The target is a CAP-Gly domain-containing protein from Micromonosporaceae: MDRDDADRYPYRDRDLERVRPSELRVGDLVAHAGPAGSRMYCGDPVTFVAWAGFDPTWNCDTYRVEYRARWGEGYFVNPDRMHVYRVKTASEA

Our starting binder is a nanobody, numbered sequentially along its chain: QVQLQESGGGLVQPGGSLRLSCAASGSIASFNNVGWYRQAPGKQREPVAISDMLGFTDYAEPVKGRFTISRDNAQNKVYLQMNSLKPEDTAVYYCWLQKWFSPEFSWGQGTQVTVSS

Folding the sequences together gives this model.
Amino acid sequence: MDRDDADRYPYRDRDLERVRPSELRVGDLVAHAGPAGSRMYCGDPVTFVAWAGFDPTWNCDTYRVEYRARWGEGYFVNPDRMHVYRVKTASEA
Amino acid sequence: QVQLQESGGGLVQPGGSLRLSCAASGSIASFNNVGWYRQAPGKQREPVAISDMLGFTDYAEPVKGRFTISRDNAQNKVYLQMNSLKPEDTAVYYCWLQKWFSPEFSWGQGTQVTVSS
Repeated sequence: MDRDDADRYPYRDRDLERVRPSELRVGDLVAHAGPAGSRMYCGDPVTFVAWAGFDPTWNCDTYRVEYRARWGEGYFVNPDRMHVYRVKTASEA
Repeated sequence: QVQLQESGGGLVQPGGSLRLSCAASGSIASFNNVGWYRQAPGKQREPVAISDMLGFTDYAEPVKGRFTISRDNAQNKVYLQMNSLKPEDTAVYYCWLQKWFSPEFSWGQGTQVTVSS
């Protein structure tokens, strides 16, 4: 499992950038953390991004983001102030 | 499913300090966001502080400069240091976690903070 963990989670902190949900585009790799304390990450492709309404508690827009991961498809709905991480591209380094 | 237990609330005079703790039953390193909400009597629950998995923090405007969130991923704990407390900080404070890739939050039962002479 630990050898397979390194293969499954190839990214490290320096490979990630902090973004608002509204900045995500289809094809971006949203980062998912590996084993606790490992500081290793995988990238799951974003498949859909759309505005999901205004949240008066957070005083900002919310976004639905869908993605495909190894274990299946999933989604989150976050206020734009609740940042996520995506894997950097070479042009952004 | 992660279980959360808050502690550290109590009665304190204006200008005083309290430190809230939140113990999580599972790893918080795999969560995208952790943080604190509060709810005062007759008001909506409102965000107080956020810490993400790489330690970046954000605060509600009324508490900036007075409150500090921190987390210990190795021990699966989240803390809220509250300084220069004011009567308007009186509320039940809830620790929360947003599991990675989920629209659902986990939170505990809350801890009462009362700031009064």

The site is built largely from the target's strands and loops. The binder's CDR2 lies against Arg18, Tyr41 and Tyr85, its CDR3 reaches His32, Tyr67 and Asn78, and both CDR1 and CDR3 touch Met82. Every structure and change in binding we discuss is computed, not measured. Edits are always to the binder, and the partners they touch belong to the target.

## Position 52

We begin with Asp52 to Asn. This CDR2 aspartate forms a salt bridge with Arg18 and a hydrogen bond with Tyr85. Next to the starting design, the variant is predicted to bind worse. Asn keeps the hydrogen bond but loses the salt bridge, suggesting that the charge matters.

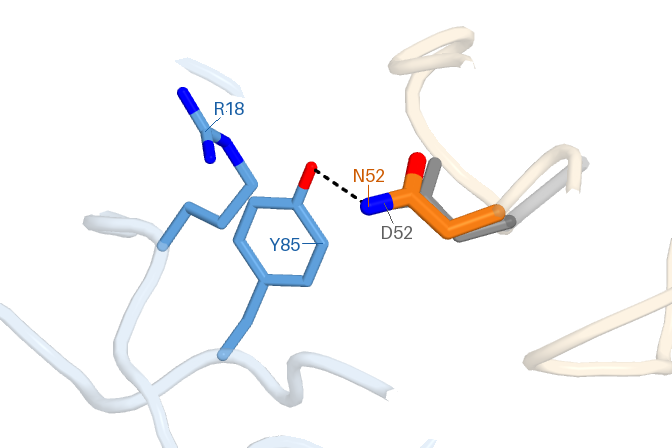
Asp52 to Asn beside Arg18 and Tyr85, with the old side chain gray, the new one orange and target residues blue. Only one of the repeated predictions is pictured each time, with dashes for its possible hydrogen bonds; some don't hold up in repeat predictions, and the text doesn't count them.

## Position 33

Now take Asn33 to His, in CDR1, where Asn packs against Met82. The binder carrying this edit outperforms the starting design in predicted binding and becomes the current lead. His keeps Met82 and adds a hydrogen bond to the backbone of His83. Its ring may fill this spot better while remaining polar.

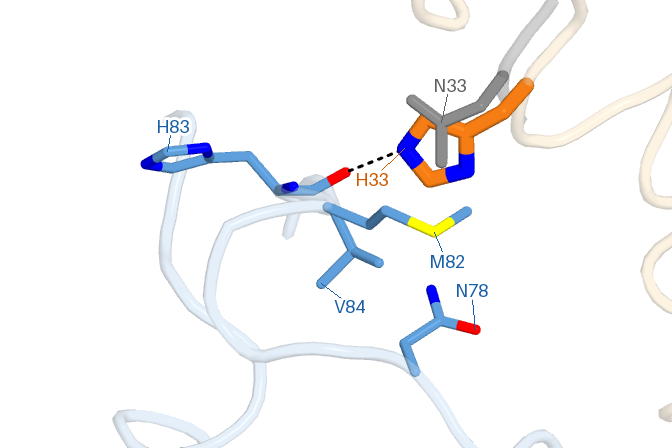
Asn33 to His near the target's Met82 and His83.

## Positions 33 and 100

His33 to Leu comes with Trp100 to Asp. The histidine touches Met82 and His83, and the CDR3 tryptophan rests on His32 and Ala33. With these edits, the modelled grip is weaker. Leu cannot make the side-chain hydrogen bond, and Asp trades ring packing for a backbone bond to His32. Either loss could be responsible.

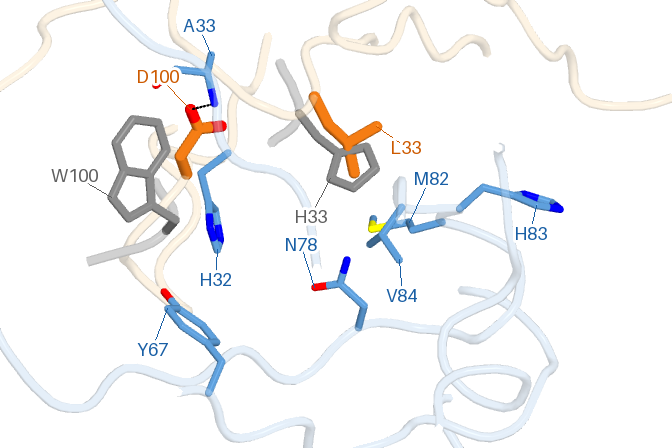
His33 to Leu and Trp100 to Asp near the target's His32, Ala33, Met82 and His83.

## Positions 52, 56 and 105

Consider Asp52 to Gln, Phe56 to Leu and Phe105 to Leu. Asp52 holds Arg18 and Tyr85, while the phenylalanines lie against Arg18 and Met82, respectively. The prediction is a far poorer binder than the current lead. It finds no reliable placement, so we have no new contacts to interpret.

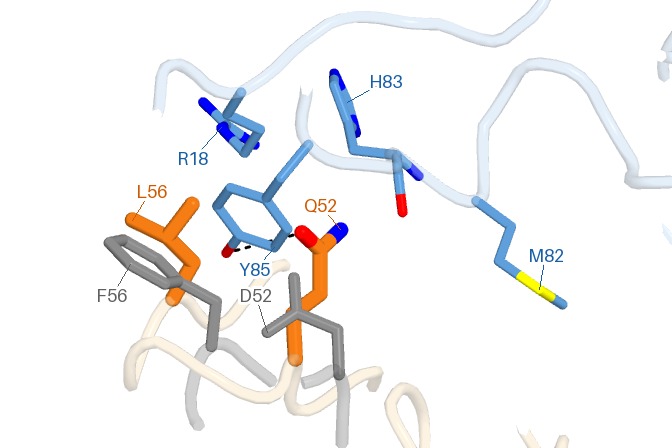
Asp52 to Gln and Phe56 to Leu, with Arg18, Met82, His83 and Tyr85.

## Positions 56 and 103

Phe56 to Met changes a contact with Arg18, and Pro103 to Leu changes a CDR3 contact with Tyr75. Beside the current lead, this variant is expected to bind worse. Met still meets Arg18, but Leu moves to Val77, and the binder's Asp58 switches its salt bridge from Arg81 to Arg18. Losing proline may loosen the loop.

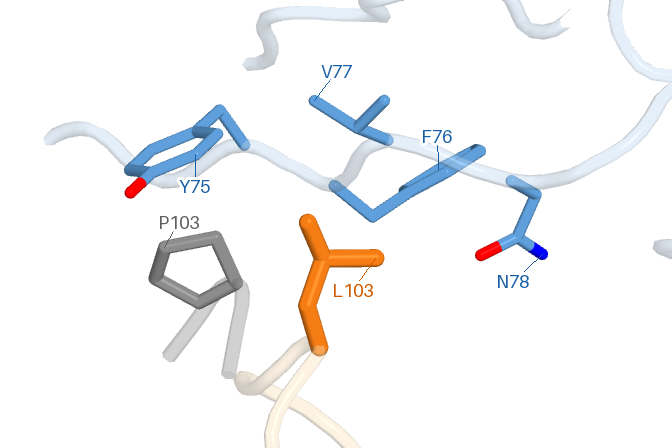
Pro103 to Leu near Tyr75 and Val77.

## Positions 28, 98 and 101

Here we have Ile28 to Phe, Gln98 to Lys and Phe101 to Tyr. Ile28, in CDR1, has no steady partner. In CDR3, Gln98 hydrogen-bonds to Asn78 and Phe101 now rests on Trp71. This combination underperforms the current lead in predicted binding. Phe28 stays unengaged, Lys adds Met82, and Tyr adds His32 and Tyr67. The binder's Met53 loses Ala31 and Ala33, but the contacts offer no clear explanation.

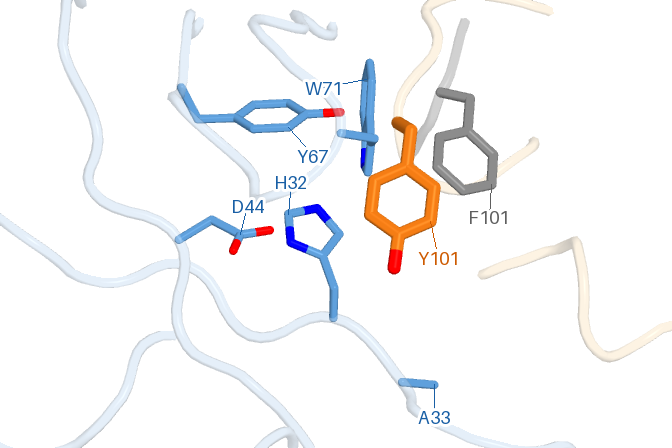
Phe101 to Tyr among His32, Tyr67 and Trp71.

## Positions 50, 52 and 98

Next come Ile50 to Tyr, Asp52 to Glu and Gln98 to Gly. Ile50, in CDR2, touches Met82, Asp52 holds Arg18 and Tyr85, and Gln98 bonds to Asn78. With these edits, the computed grip is far weaker. Tyr keeps Met82, but Gly loses Asn78 and Glu misses the salt bridge. Side-chain length may matter alongside charge at 52, though that edit is not isolated.

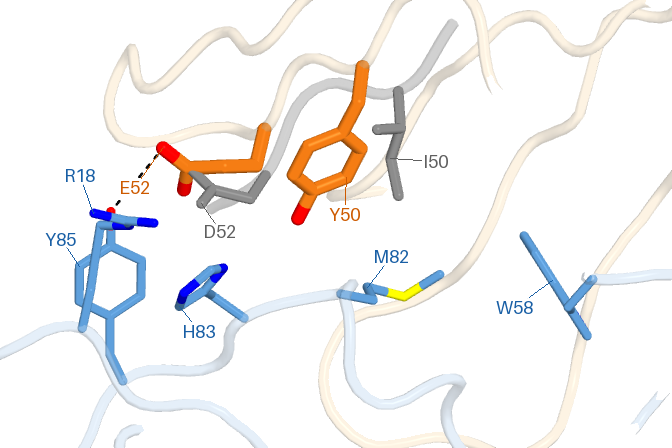
Asp52 to Glu and Ile50 to Tyr near Arg18, Trp58, Met82 and Tyr85.

## Positions 53 and 100

Met53 to Leu is paired with Trp100 to Phe. The CDR2 methionine spans Ala31, His32, Ala33, Tyr41 and Tyr85, and Trp100 covers His32 and Ala33. This is likely a better binder than the current lead, so both edits carry forward. Leu keeps just the two tyrosines, and Phe keeps His32. Contacts shrink, so perhaps these compact hydrophobic groups simply fit more easily.

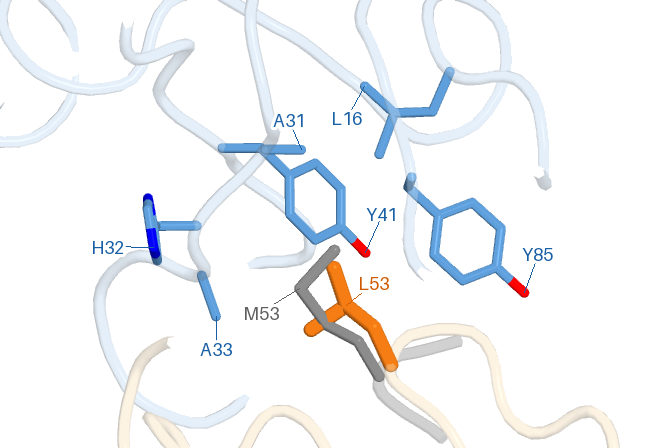
Met53 to Leu near the target's Ala31, Tyr41 and Tyr85.

## Positions 30 and 101

Take Ser30 to Gly with Phe101 to Leu. Ser30, in CDR1, grazes the target's Ala33. Phe101 now sits among Val30, His32, Tyr67, Phe76 and Val84, with a backbone bond to Tyr67. Against the current lead, the variant is predicted to bind better, and we keep both edits. Both positions retain their partners, and the binder's Tyr59 gains a backbone bond to Arg81. Leucine may suit this largely hydrophobic pocket better than a rigid ring.

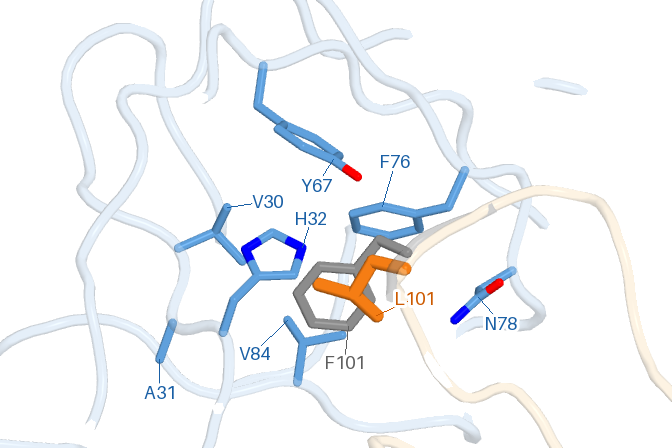
Phe101 to Leu among the target's Val30, His32, Tyr67, Phe76 and Val84.

## Positions 30 and 53

Now Gly30 to Phe joins Leu53 to Val. The glycine brushes the target's Ala33, and the leucine lies against Tyr41 and Tyr85. This binder falls far below the current lead in predicted binding. Phe reaches Ala36, but Val loses Tyr41, as does the binder's Leu54. Valine may be too short, although the added bulk at 30 could contribute.

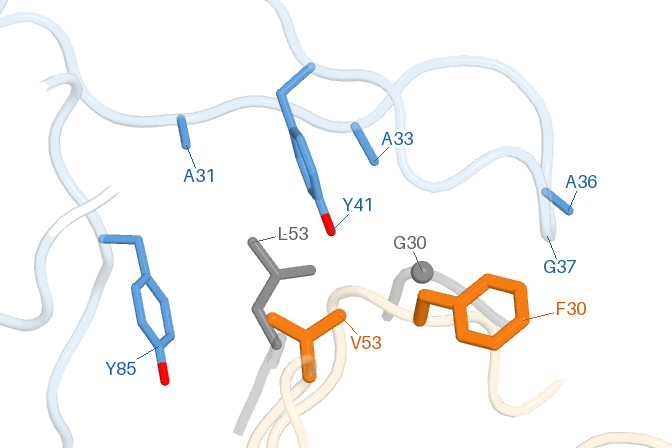
Leu53 to Val and Gly30 to Phe near Ala36, Tyr41 and Tyr85.

## Positions 29 and 103

Ala29 to Val alters a CDR1 contact with Ala36, and Pro103 to Phe alters the contact with Tyr75. With both, the modelled grip is weaker. Val only skims the target from Ala33 to Ala36, while Phe keeps Tyr75. CDR1 gains backbone bonds, but the binder's Leu101 stops packing on Tyr67 and its Tyr59 releases Arg81. The larger residues may shift the fit.

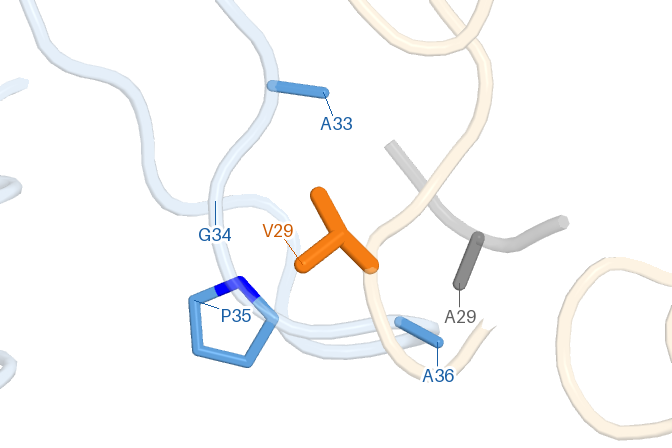
Ala29 to Val beside the target's Ala33 through Ala36, with the old binder laid onto the new pose.

## Positions 33 and 101

His33 to Asn and Leu101 to Phe restore two starting residues. His33 touches Met82 and His83, and Leu101 fills the hydrophobic pocket. We expect a far poorer binder than the current lead. Asn keeps both contacts, including the hydrogen bond, so that bond alone cannot explain a preference for histidine. Phe loses Val30, Phe76 and Val84, making poorer pocket filling a plausible cause.

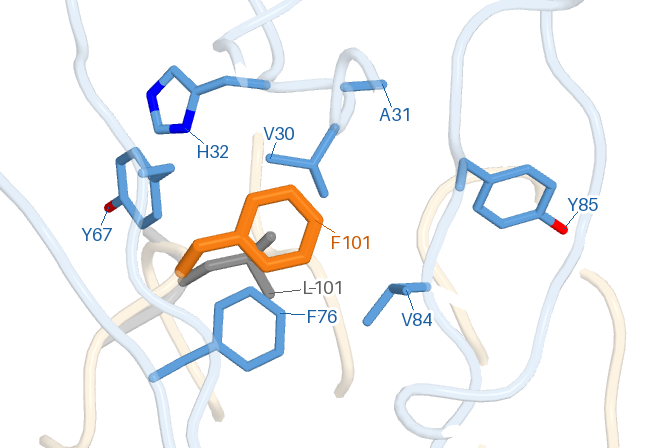
Leu101 to Phe among the target's Val30, His32, Tyr67, Phe76 and Val84.

## Positions 53 and 101

Consider Leu53 to Glu, at the contact with Tyr41 and Tyr85, together with Leu101 to Tyr in the pocket. Next to the current lead, predicted binding is far worse. Glu finds no steady partner, and the binder's Asp52 loses Arg18. Tyr bonds to the backbone of Tyr85 but stops packing on His32 and Tyr67. A carboxylate probably suits the aromatic patch poorly, though either edit could hurt.

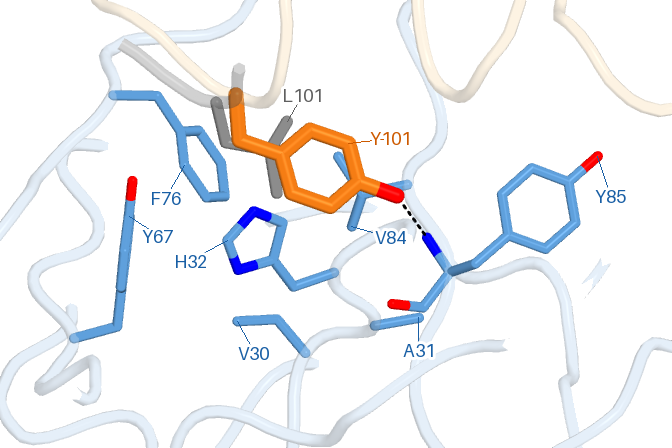
Leu101 to Tyr near the target's Val30, Tyr67, Phe76, Val84 and Tyr85.

## Positions 50, 56 and 98

Here are Ile50 to Leu, Phe56 to Gly and Gln98 to Arg. Ile50 touches Trp58 and Met82, Phe56 rests on Arg18, and Gln98 bonds to Asn78. This variant outperforms the current lead in computed binding, and all three edits stay. Leu and Arg keep those partners, Gly hardly reaches the target, and the binder's Leu53 gains Ala31. The ring at 56 seems dispensable, but no single edit can take the credit.

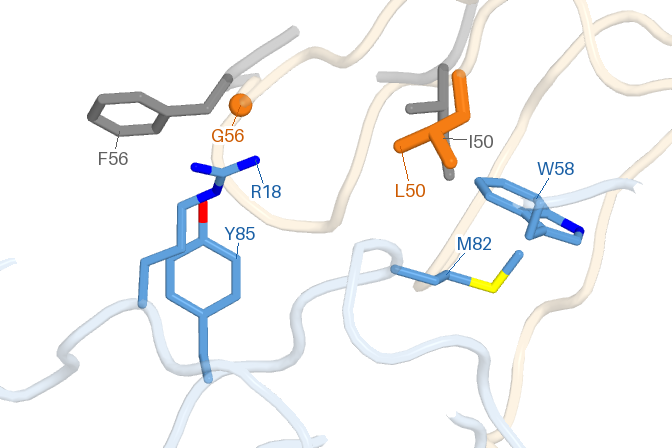
Ile50 to Leu and Phe56 to Gly near Arg18, Trp58, Met82 and Tyr85.

## Positions 54 and 101

Leu54 to Thr accompanies Leu101 to Arg. Leu54, in CDR2, spans Asp13, Leu16, Tyr41 and Tyr85, while Leu101 occupies the pocket. With these edits, the predicted grip is far weaker. Thr gains hydrogen bonds but loses Asp13 and Leu16. Arg leaves the pocket for Trp71 and a salt bridge with Asp44. The polar gains apparently cannot repay the lost packing.

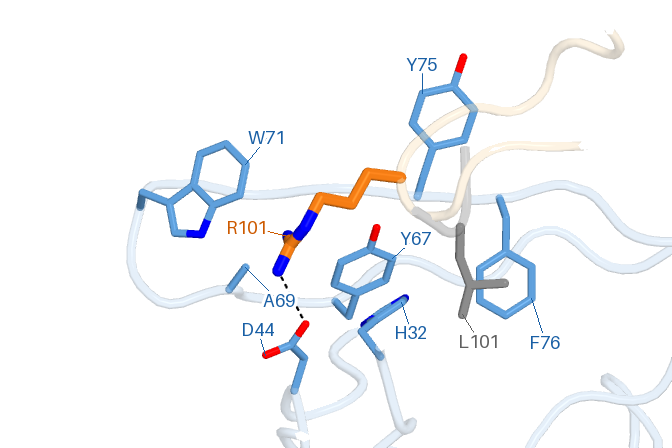
Leu101 to Arg near Asp44, Tyr67, Trp71 and Phe76.

## Position 53

Now we take Leu53 to Val alone, where Leu touches the target's Ala31, Tyr41 and Tyr85. This is likely a far poorer binder than the current lead. Val keeps only Tyr85, and the binder's Leu54 loses Asp13 and Leu16. Leucine's extra reach seems to hold this part of CDR2 in place.

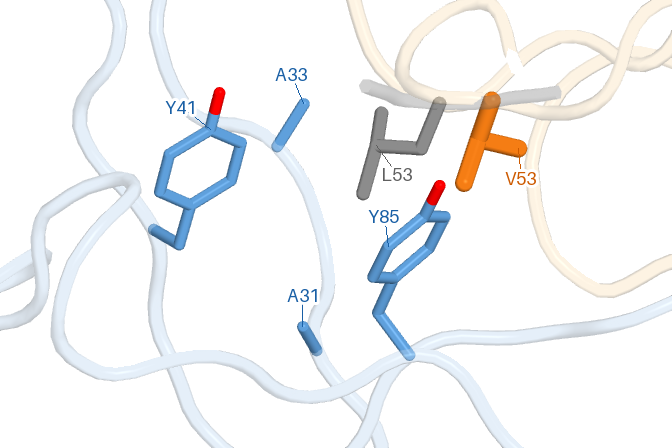
Leu53 to Val beside the target's Ala31, Tyr41 and Tyr85.

## The design and its target

The best design overall has this sequence: QVQLQESGGGLVQPGGSLRLSCAASGSIAGFNHVGWYRQAPGKQREPVALSDLLGGTDYAEPVKGRFTISRDNAQNKVYLQMNSLKPEDTAVYYCWLRKFLSPEFSWGQGTQVTVSS

It carries Gly30, His33, Leu50, Leu53, Gly56, Arg98, Phe100 and Leu101. It is predicted to bind far better than the start, with a confidently modelled interface.

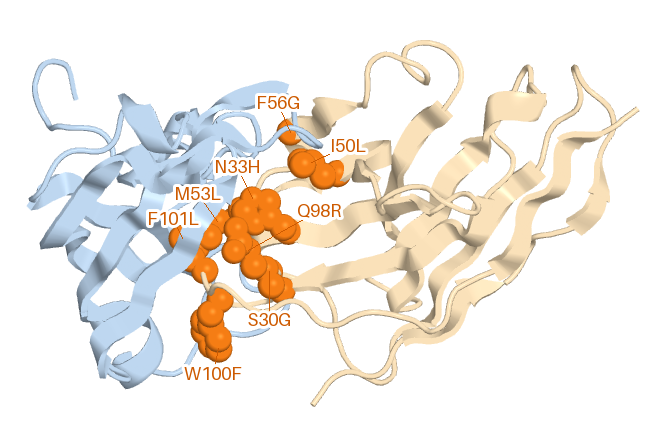
The whole final complex, with the target pale blue, the binder pale orange and side chains that differ from the start as orange spheres.

So what does this target want? The predictions favor leucines in two hydrophobic regions: binder positions 53 and 54 against the target's Tyr41 and Tyr85, and position 101 in the pocket around Val30, Phe76 and Val84. They also favor a short acid at 52 for Arg18 and histidine at 33 beside Met82 and His83. The clearest evidence is at 33, 52 and 53, where edits stand alone.

More tentatively, they favor phenylalanine at 100 against His32, a hydrogen-bonding side chain at 98 for Asn78, proline at 103 against Tyr75, and small residues at 29, 30 and 56. They argue against removing the charge at 52, shortening or charging 53, and replacing leucine at 101 with a ring or a charge. Extra contacts elsewhere do not appear to make up for disturbing these anchors.